The surface that this nanobody covered on its target, an ArsR family transcriptional regulator from a Burkholderiaceae bacterium, was made of short helices and the loops beside them, with hydrophobic side chains lying next to acidic ones. All structures and effects on binding described here came from computation, and none was tested in the laboratory.

Target sequence: MKLQCKHIPTRPILEFIGSFNGEWCFTFHNHERSVFNVIGDIPWNLALAKMRSLIRRGLVSGCGCGCRGDFVLTEKGKAYLNEAQ

Starting nanobody: EVQLVESGGGLVQAGGFLRLSCELRGSTSNFRFRAWFRQAPGKEREFVAGMDWKTYYAEFVKGRFTISRDNAKSTVYLQMSSLKPEDTAIYFCARPLIAVEEFREEDFVYWGRGTQVTVSS

Predicted starting complex, target first:
Amino acid sequence: MKLQCKHIPTRPILEFIGSFNGEWCFTFHNHERSVFNVIGDIPWNLALAKMRSLIRRGLVSGCGCGCRGDFVLTEKGKAYLNEAQ
Amino acid sequence: EVQLVESGGGLVQAGGFLRLSCELRGSTSNFRFRAWFRQAPGKEREFVAGMDWKTYYAEFVKGRFTISRDNAKSTVYLQMSSLKPEDTAIYFCARPLIAVEEFREEDFVYWGRGTQVTVSS
Repeated sequence: MKLQCKHIPTRPILEFIGSFNGEWCFTFHNHERSVFNVIGDIPWNLALAKMRSLIRRGLVSGCGCGCRGDFVLTEKGKAYLNEAQ
Repeated sequence: EVQLVESGGGLVQAGGFLRLSCELRGSTSNFRFRAWFRQAPGKEREFVAGMDWKTYYAEFVKGRFTISRDNAKSTVYLQMSSLKPEDTAIYFCARPLIAVEEFREEDFVYWGRGTQVTVSS
């Protein structure tokens, strides 16, 4: 099966972003707060597509351009994490 | 090619200590997830501990094992203490392709050869 954006779980990404208490997360390589540390060993464009999906769903605020990201949880993203699994 | 190399296994007395090491070779990815599984004779492989930005432990660990990392060496450690005979198993290092939620064996695509841990009574 070809790996697609929908196969990448949402909760681990939101938990990572939320752990920094409102400080921005990024798309930078070799940065402590890079979302690429937690998404997977996958093509960069696929990981970025996942981030665009989270932004489109209103779970994450930031930029899906691939430059910086500046990702933070929205209130909807925080509510997602508080839901029972 | 991605390779996981375990070391540090051996024979110890009950109540003893071991530190297992798992070195990642051949990867340029910043994806940090590494996990330890174990398999006792005649049993299925089971999750022991894992680490990405935070740590995860199976319930049977009960504070006896600690997972840690040294990013400069691309190495993850499992510090094992208060060892019991039932901890006797081959311990495997594993890495998934993408983030995981439930630490199932089938979600991990890279596996080391394993290192034997034997705890005598």

Residues are numbered sequentially along each chain, without an antibody numbering scheme. At the start, the binder's CDR1 lay along the target from Asn37 to Asp41, and CDR2 met the helix bearing Glu15 and Phe16. CDR3 reached from the target's Leu3, Ile8 and Pro12 across to Asp41. Each variant was built on the best design so far, called the reference, and compared with it.

## Variant 1: K54R

With K54R in place, predicted binding was stronger than for the starting design. The binder's Lys54, in CDR2, had formed a salt bridge with the target's Glu15, and arginine kept it. Its broad guanidinium group may have paired more favorably with the carboxylate. Elsewhere, the binder's Leu97 gained contact with Ile42, while its Trp53 lost contact with Ser19. This variant became the reference.

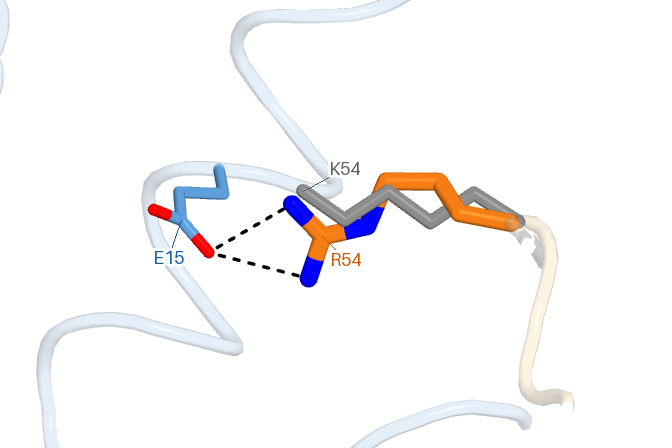
K54R beside the target's Glu15, with the old side chain in gray, the new one in orange and target residues in blue. Throughout, dashed lines are the polar contacts of just the one model drawn; the discussion ignores those that don't recur across predictions.

## Variant 2: A99V

The A99V variant kept about the same predicted affinity. In CDR3, Ala99 had rested on the target's Pro12 and formed a backbone hydrogen bond with Ile39. Valine preserved both and also reached Pro9 and Val38. The extra nonpolar contact brought no clear benefit here, and the reference stayed as it was.

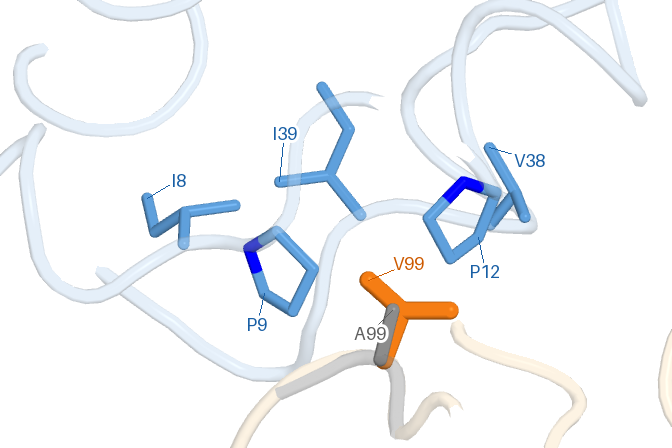
A99V with the target's Ile8, Pro9, Pro12, Val38 and Ile39.

## Variant 3: N30H

After N30H, modelled binding moved downward relative to the reference. The binder's Asn30, in CDR1, had hydrogen bonded to the backbone of the target's His29 and to the target's own Asn30. Histidine only leaned against His29, so the loss of polar pairing was a plausible cause. The change was dropped.

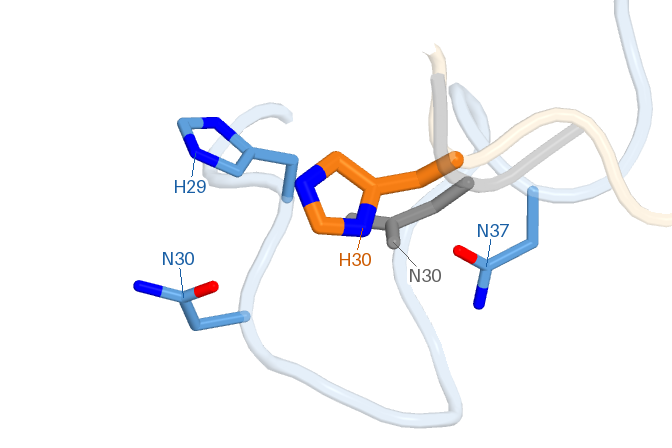
N30H near the target's His29, Asn30 and Asn37.

## Variant 4: L97Y and E101P

When L97Y and E101P were made together in CDR3, binding was expected to be far poorer. Tyr97 kept the leucine's backbone hydrogen bond with the target's Asp41, but lay against Leu3 instead of Ile42. Glu101 had packed against the target's Pro9 and Pro12, which Pro101 hardly reached. Proline also restricts the backbone and might have distorted the loop, though neither change could be blamed individually. Both were discarded.

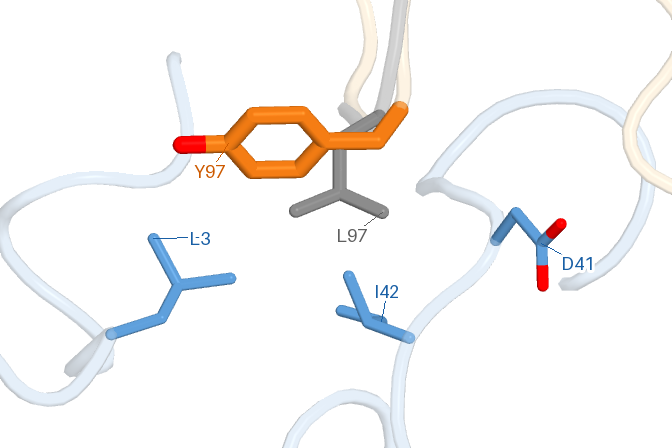
L97Y with the target's Leu3, Asp41 and Ile42.

## Variant 5: R32Y and F33I

In the variant carrying R32Y and F33I, predicted recognition of the target improved over the reference. Tyr32, in CDR1, retained the arginine's backbone hydrogen bond and packing with the target's Asn37, and added contact with Val38. Phe33 had made no consistent contact, whereas Ile33 also met Val38. The binder's Trp53 gained contact with Pro12.

Fuller nonpolar cover around Val38 may have accounted for the gain, but the credit belonged to the pair. Both changes joined K54R in the new reference.

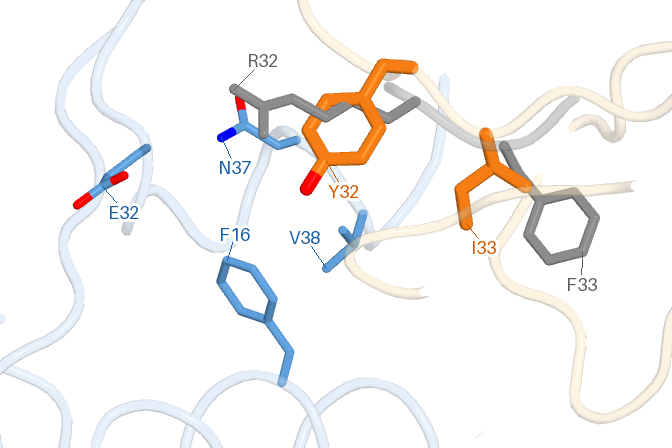
R32Y and F33I with the target's Phe16, Glu32, Asn37 and Val38.

## Variant 6: I33L

Following I33L, the binder was predicted to bind about as strongly as before. Leucine did not keep the isoleucine's contact with the target's Val38. The binder's Tyr32 also left Val38, gaining hydrogen bonds to Asn37 and the backbone of Glu32, while Trp53 lost Pro12 and Ile98 lost Pro9. The new polar contacts may have offset the lost packing. Ile33 stayed in the reference.

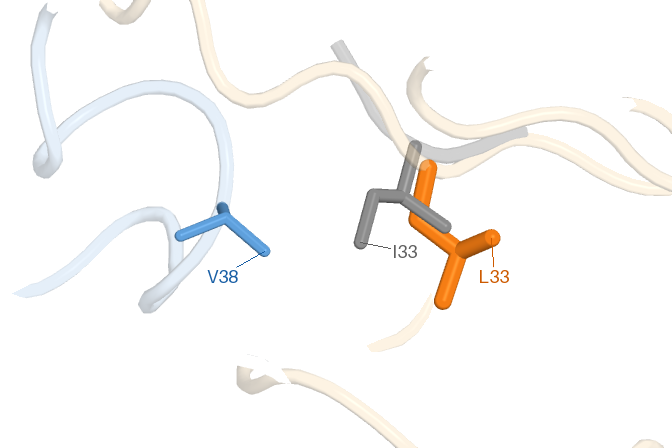
I33L beside the target's Val38.

## Variant 7: R95K

With R95K in place, computed binding was weaker than for the reference. Arg95, in CDR3, had packed against the target's Asp41 and formed a salt bridge with it, and lysine did both too. The binder's Ile33 lost Val38 and its Trp53 lost Pro12, but those losses had been tolerated in I33L, so the contacts did not readily explain the decline. Arginine's ability to offer a carboxylate paired hydrogen bonds may have mattered. Arg95 was retained.

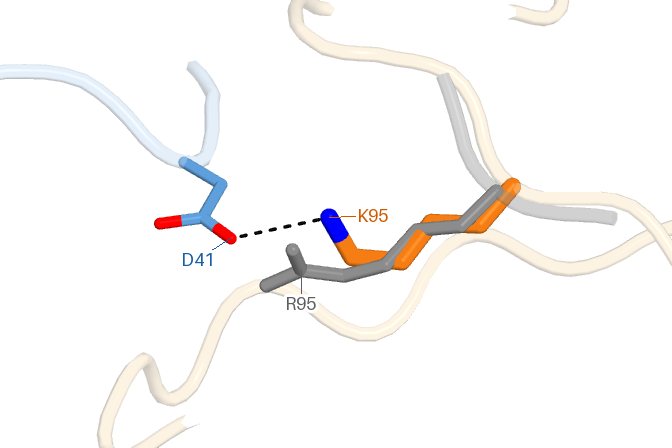
R95K beside the target's Asp41.

## Variant 8: W53R

The W53R variant lost a great deal of predicted affinity. The tryptophan in CDR2 had spread across the target's Pro12, Glu15, Phe16 and Val38. Arginine kept only Phe16 of these, reaching instead to Phe20 and hydrogen bonding with Ser19. The binder's Tyr32 picked up Phe16, but both it and Ile33 lost Val38, and Ile98 lost Pro9. A flexible, charged chain was probably a poor substitute for a broad ring on this largely nonpolar patch. The change was rejected.

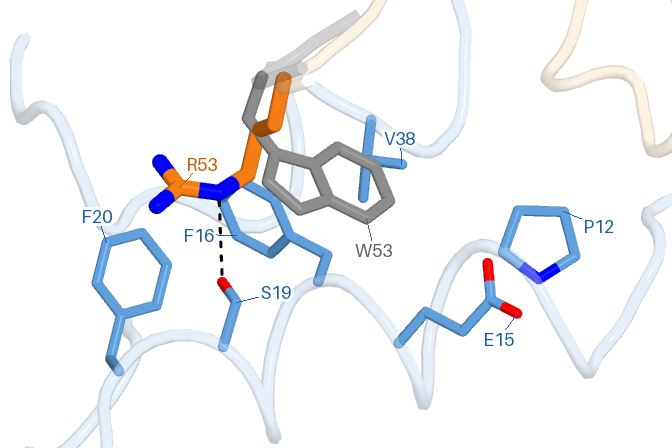
W53R with the target's Pro12, Glu15, Phe16, Ser19, Phe20 and Val38.

## Variant 9: F31T

After F31T, modelled binding moved sharply downward. Phe31, in CDR1, had lain along the target's Val38, Ile39, Gly40 and Asp41, whereas threonine merely grazed Phe36, Asn37 and Gly40. The binder's Tyr32 lost its backbone hydrogen bond with Asn37 and its packing on Val38, and Trp53 lost Pro12, although Ala99 gained packing on Ile39.

Glycine leaves the backbone exposed, offering a surface on which a flat ring can rest. That fit may have helped hold the neighboring residues in place. Phe31 was kept.

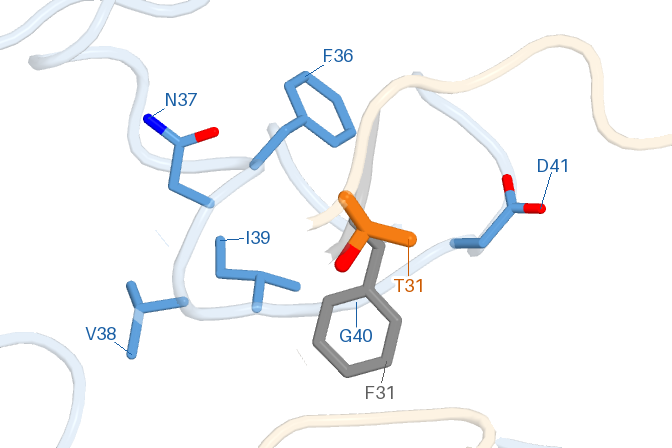
F31T along the target's stretch from Phe36 to Asp41.

## Variant 10: F31S and Y32N

When F31S and Y32N were combined, binding was predicted to be much poorer. The original CDR1 rings had together covered the target from Asn37 to Asp41. With small polar residues in their place, no reliable bound arrangement emerged, so new contacts could not be described. The result agreed with F31T but did not reveal the separate effect of Y32N. Neither change was kept.

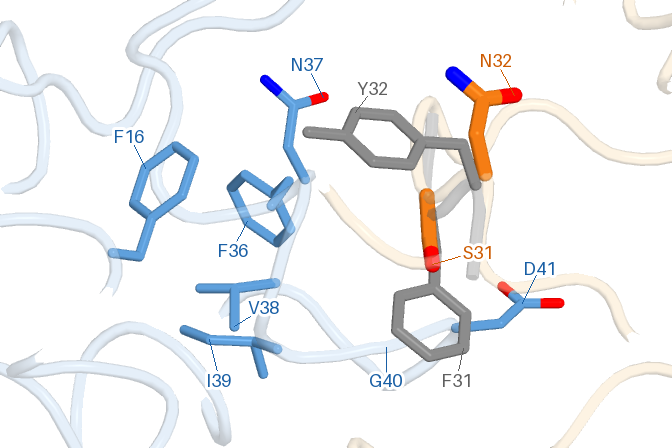
F31S and Y32N with the target's Phe16 and the stretch from Phe36 to Asp41.

## Variant 11: Y32G and W53V

In the variant with Y32G and W53V, computed recognition was far poorer than in the reference. The binder's Tyr32 had met the target's Asn37 and Val38, while Trp53 had linked Val38 to the helix bearing Phe16. This variant could not be placed on the target with confidence. Removing both rings probably took away too much packing surface, though their shares could not be separated. The reference was unchanged.

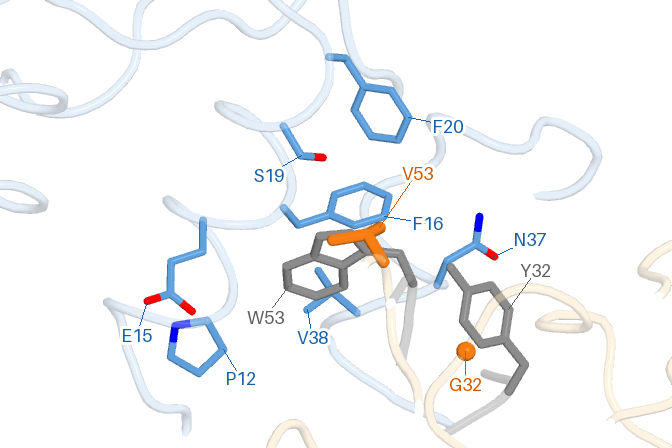
W53V and Y32G near the target's Pro12, Glu15, Phe16, Asn37 and Val38.

## Variant 12: N30W

Following N30W, predicted binding was about as strong as before. In this reference, the binder's Asn30 had hydrogen bonded to the target's His29. Tryptophan packed against His29 and the target's Asn30, and formed a hydrogen bond with the latter. The position therefore had room for a large ring, and keeping a hydrogen bond may have distinguished this variant from the earlier N30H. With no clear gain, it was not adopted.

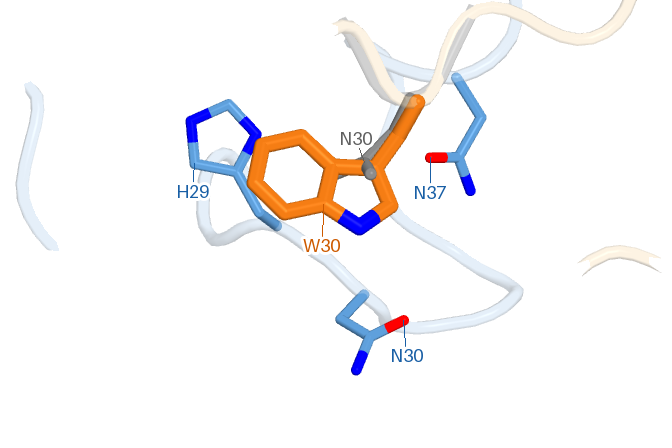
N30W near the target's His29, Asn30 and Asn37.

## Variant 13: F31R

With F31R in place, modelled binding was much weaker than for the reference. Arginine packed against the target's Asn37, abandoning the phenylalanine's seat from Val38 to Asp41, and formed no salt bridge with that aspartate. The binder's Ser29 lost Asp41, Ile98 lost Pro9, and Tyr32 lost its backbone hydrogen bond with Asn37. Alongside F31T, this suggested that the site needed a flat, nonpolar shape more than size alone. The change was discarded.

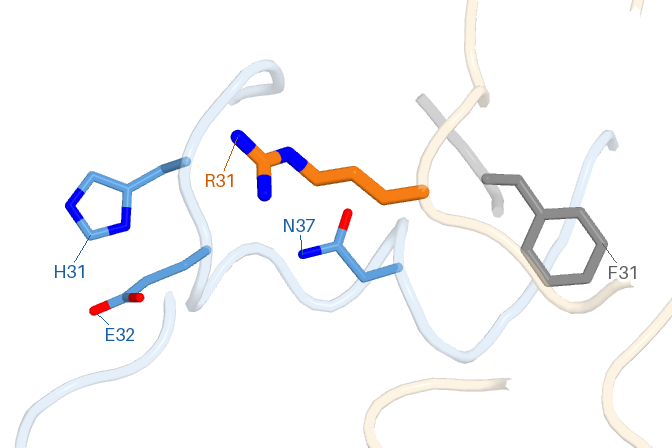
F31R near the target's His31, Glu32 and Asn37, with the old binder laid onto the new pose.

## Variant 14: N30H and F31T

The variant combining N30H and F31T lost much of its predicted affinity. Its CDR1 lacked both the asparagine that had hydrogen bonded to the target's His29 and the ring that had covered Val38 to Asp41. No dependable pose was found. Each change had already been unfavorable alone, and pairing them offered no rescue, so the reference stood.

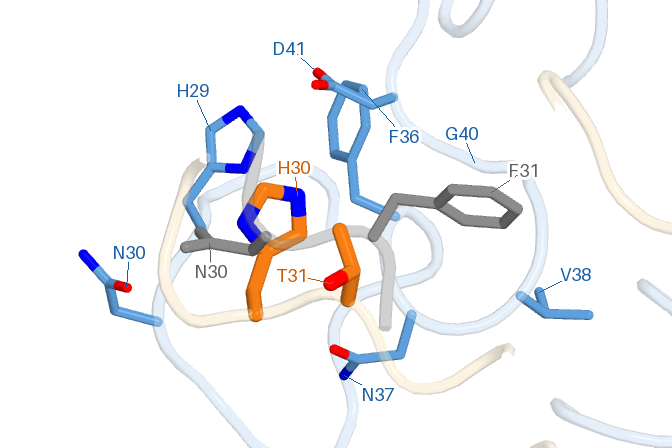
F31T and N30H near the target's His29, Asn30, Val38, Gly40 and Asp41.

## Variant 15: I98T

After I98T, modelled binding moved neither clearly up nor down. Ile98, in CDR3, had packed against the target's Leu3, Ile8 and Pro9. The smaller, more polar threonine only brushed these and the nearby His7, Ile39, Gly40 and Ile42. Close packing here apparently contributed little, a reminder that a visible contact need not be an important one. The reference kept Ile98.

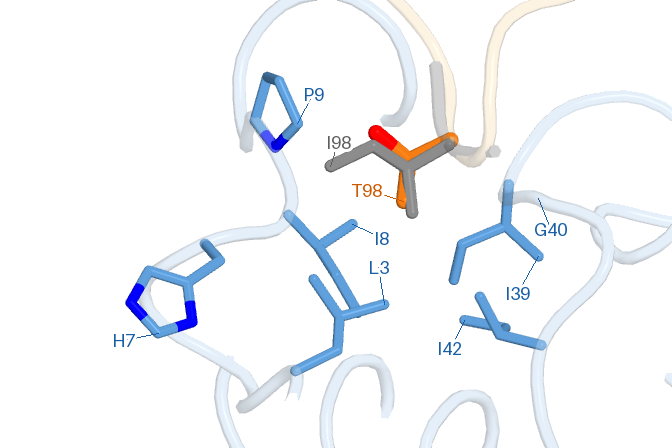
I98T among the target's Leu3, His7, Ile8, Pro9, Ile39, Gly40 and Ile42.

## Variant 16: A99V

When A99V was made again, now alongside Tyr32 and Ile33, binding was predicted to be better. Valine kept the alanine's contact with the target's Pro12 and its backbone hydrogen bond with Ile39, and added packing against Pro9 and Ile39. The binder's Asn30 gained packing on His29, while Ile33 lost Val38.

In its earlier, neutral appearance, valine had reached Val38 rather than packing on Ile39. The altered CDR1 may have let it settle differently, suggesting that a change's value can depend on its background. This variant became the reference.

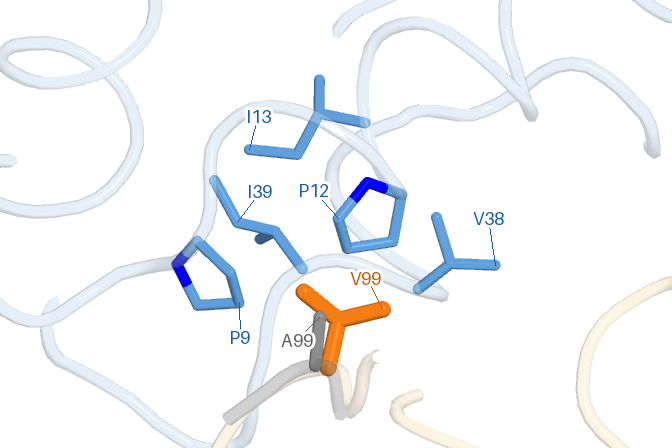
A99V with the target's Pro9, Pro12, Ile13, Val38 and Ile39.

## The resulting design

The best design overall carried R32Y, F33I, K54R and A99V. It was predicted to bind far better than the starting nanobody, with a confidently modelled interface.

Final nanobody: EVQLVESGGGLVQAGGFLRLSCELRGSTSNFYIRAWFRQAPGKEREFVAGMDWRTYYAEFVKGRFTISRDNAKSTVYLQMSSLKPEDTAIYFCARPLIVVEEFREEDFVYWGRGTQVTVSS

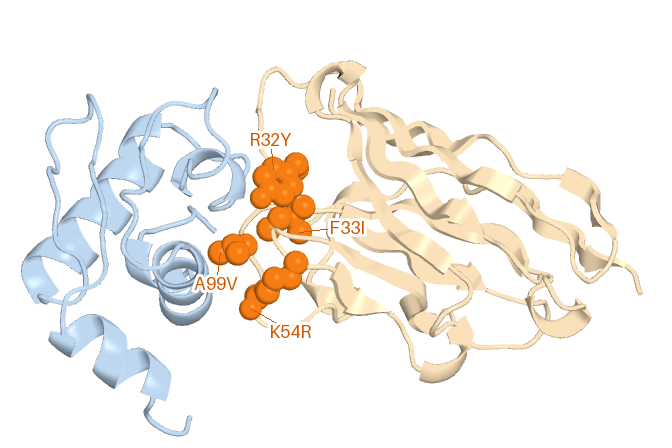
The final complex, with the target in pale blue, the binder in pale orange and the side chains that differ from the start as orange spheres.

The predictions favored a binder built around aromatic rings, with Phe31 along the target's Val38 to Asp41 and Trp53 across Pro12, Glu15, Phe16 and Val38. Arginine was preferred to lysine at both salt bridges, with binder position 54 facing Glu15 and position 95 facing Asp41. Tyr32 and Ile33 were favored as a pair near the target's Asn37 and Val38, and in their company the small, branched Val99 suited Pro9, Pro12 and Ile39. The binder's residues 97 and 99 also supplied backbone hydrogen bonds to Asp41 and Ile39.

There was more freedom elsewhere on the binder, where leucine at 33, threonine at 98 and tryptophan at 30 each left predicted binding about level. The predictions argued against histidine at 30, against L97Y combined with E101P, and above all against giving up the rings at 31 or 53 for smaller or charged side chains.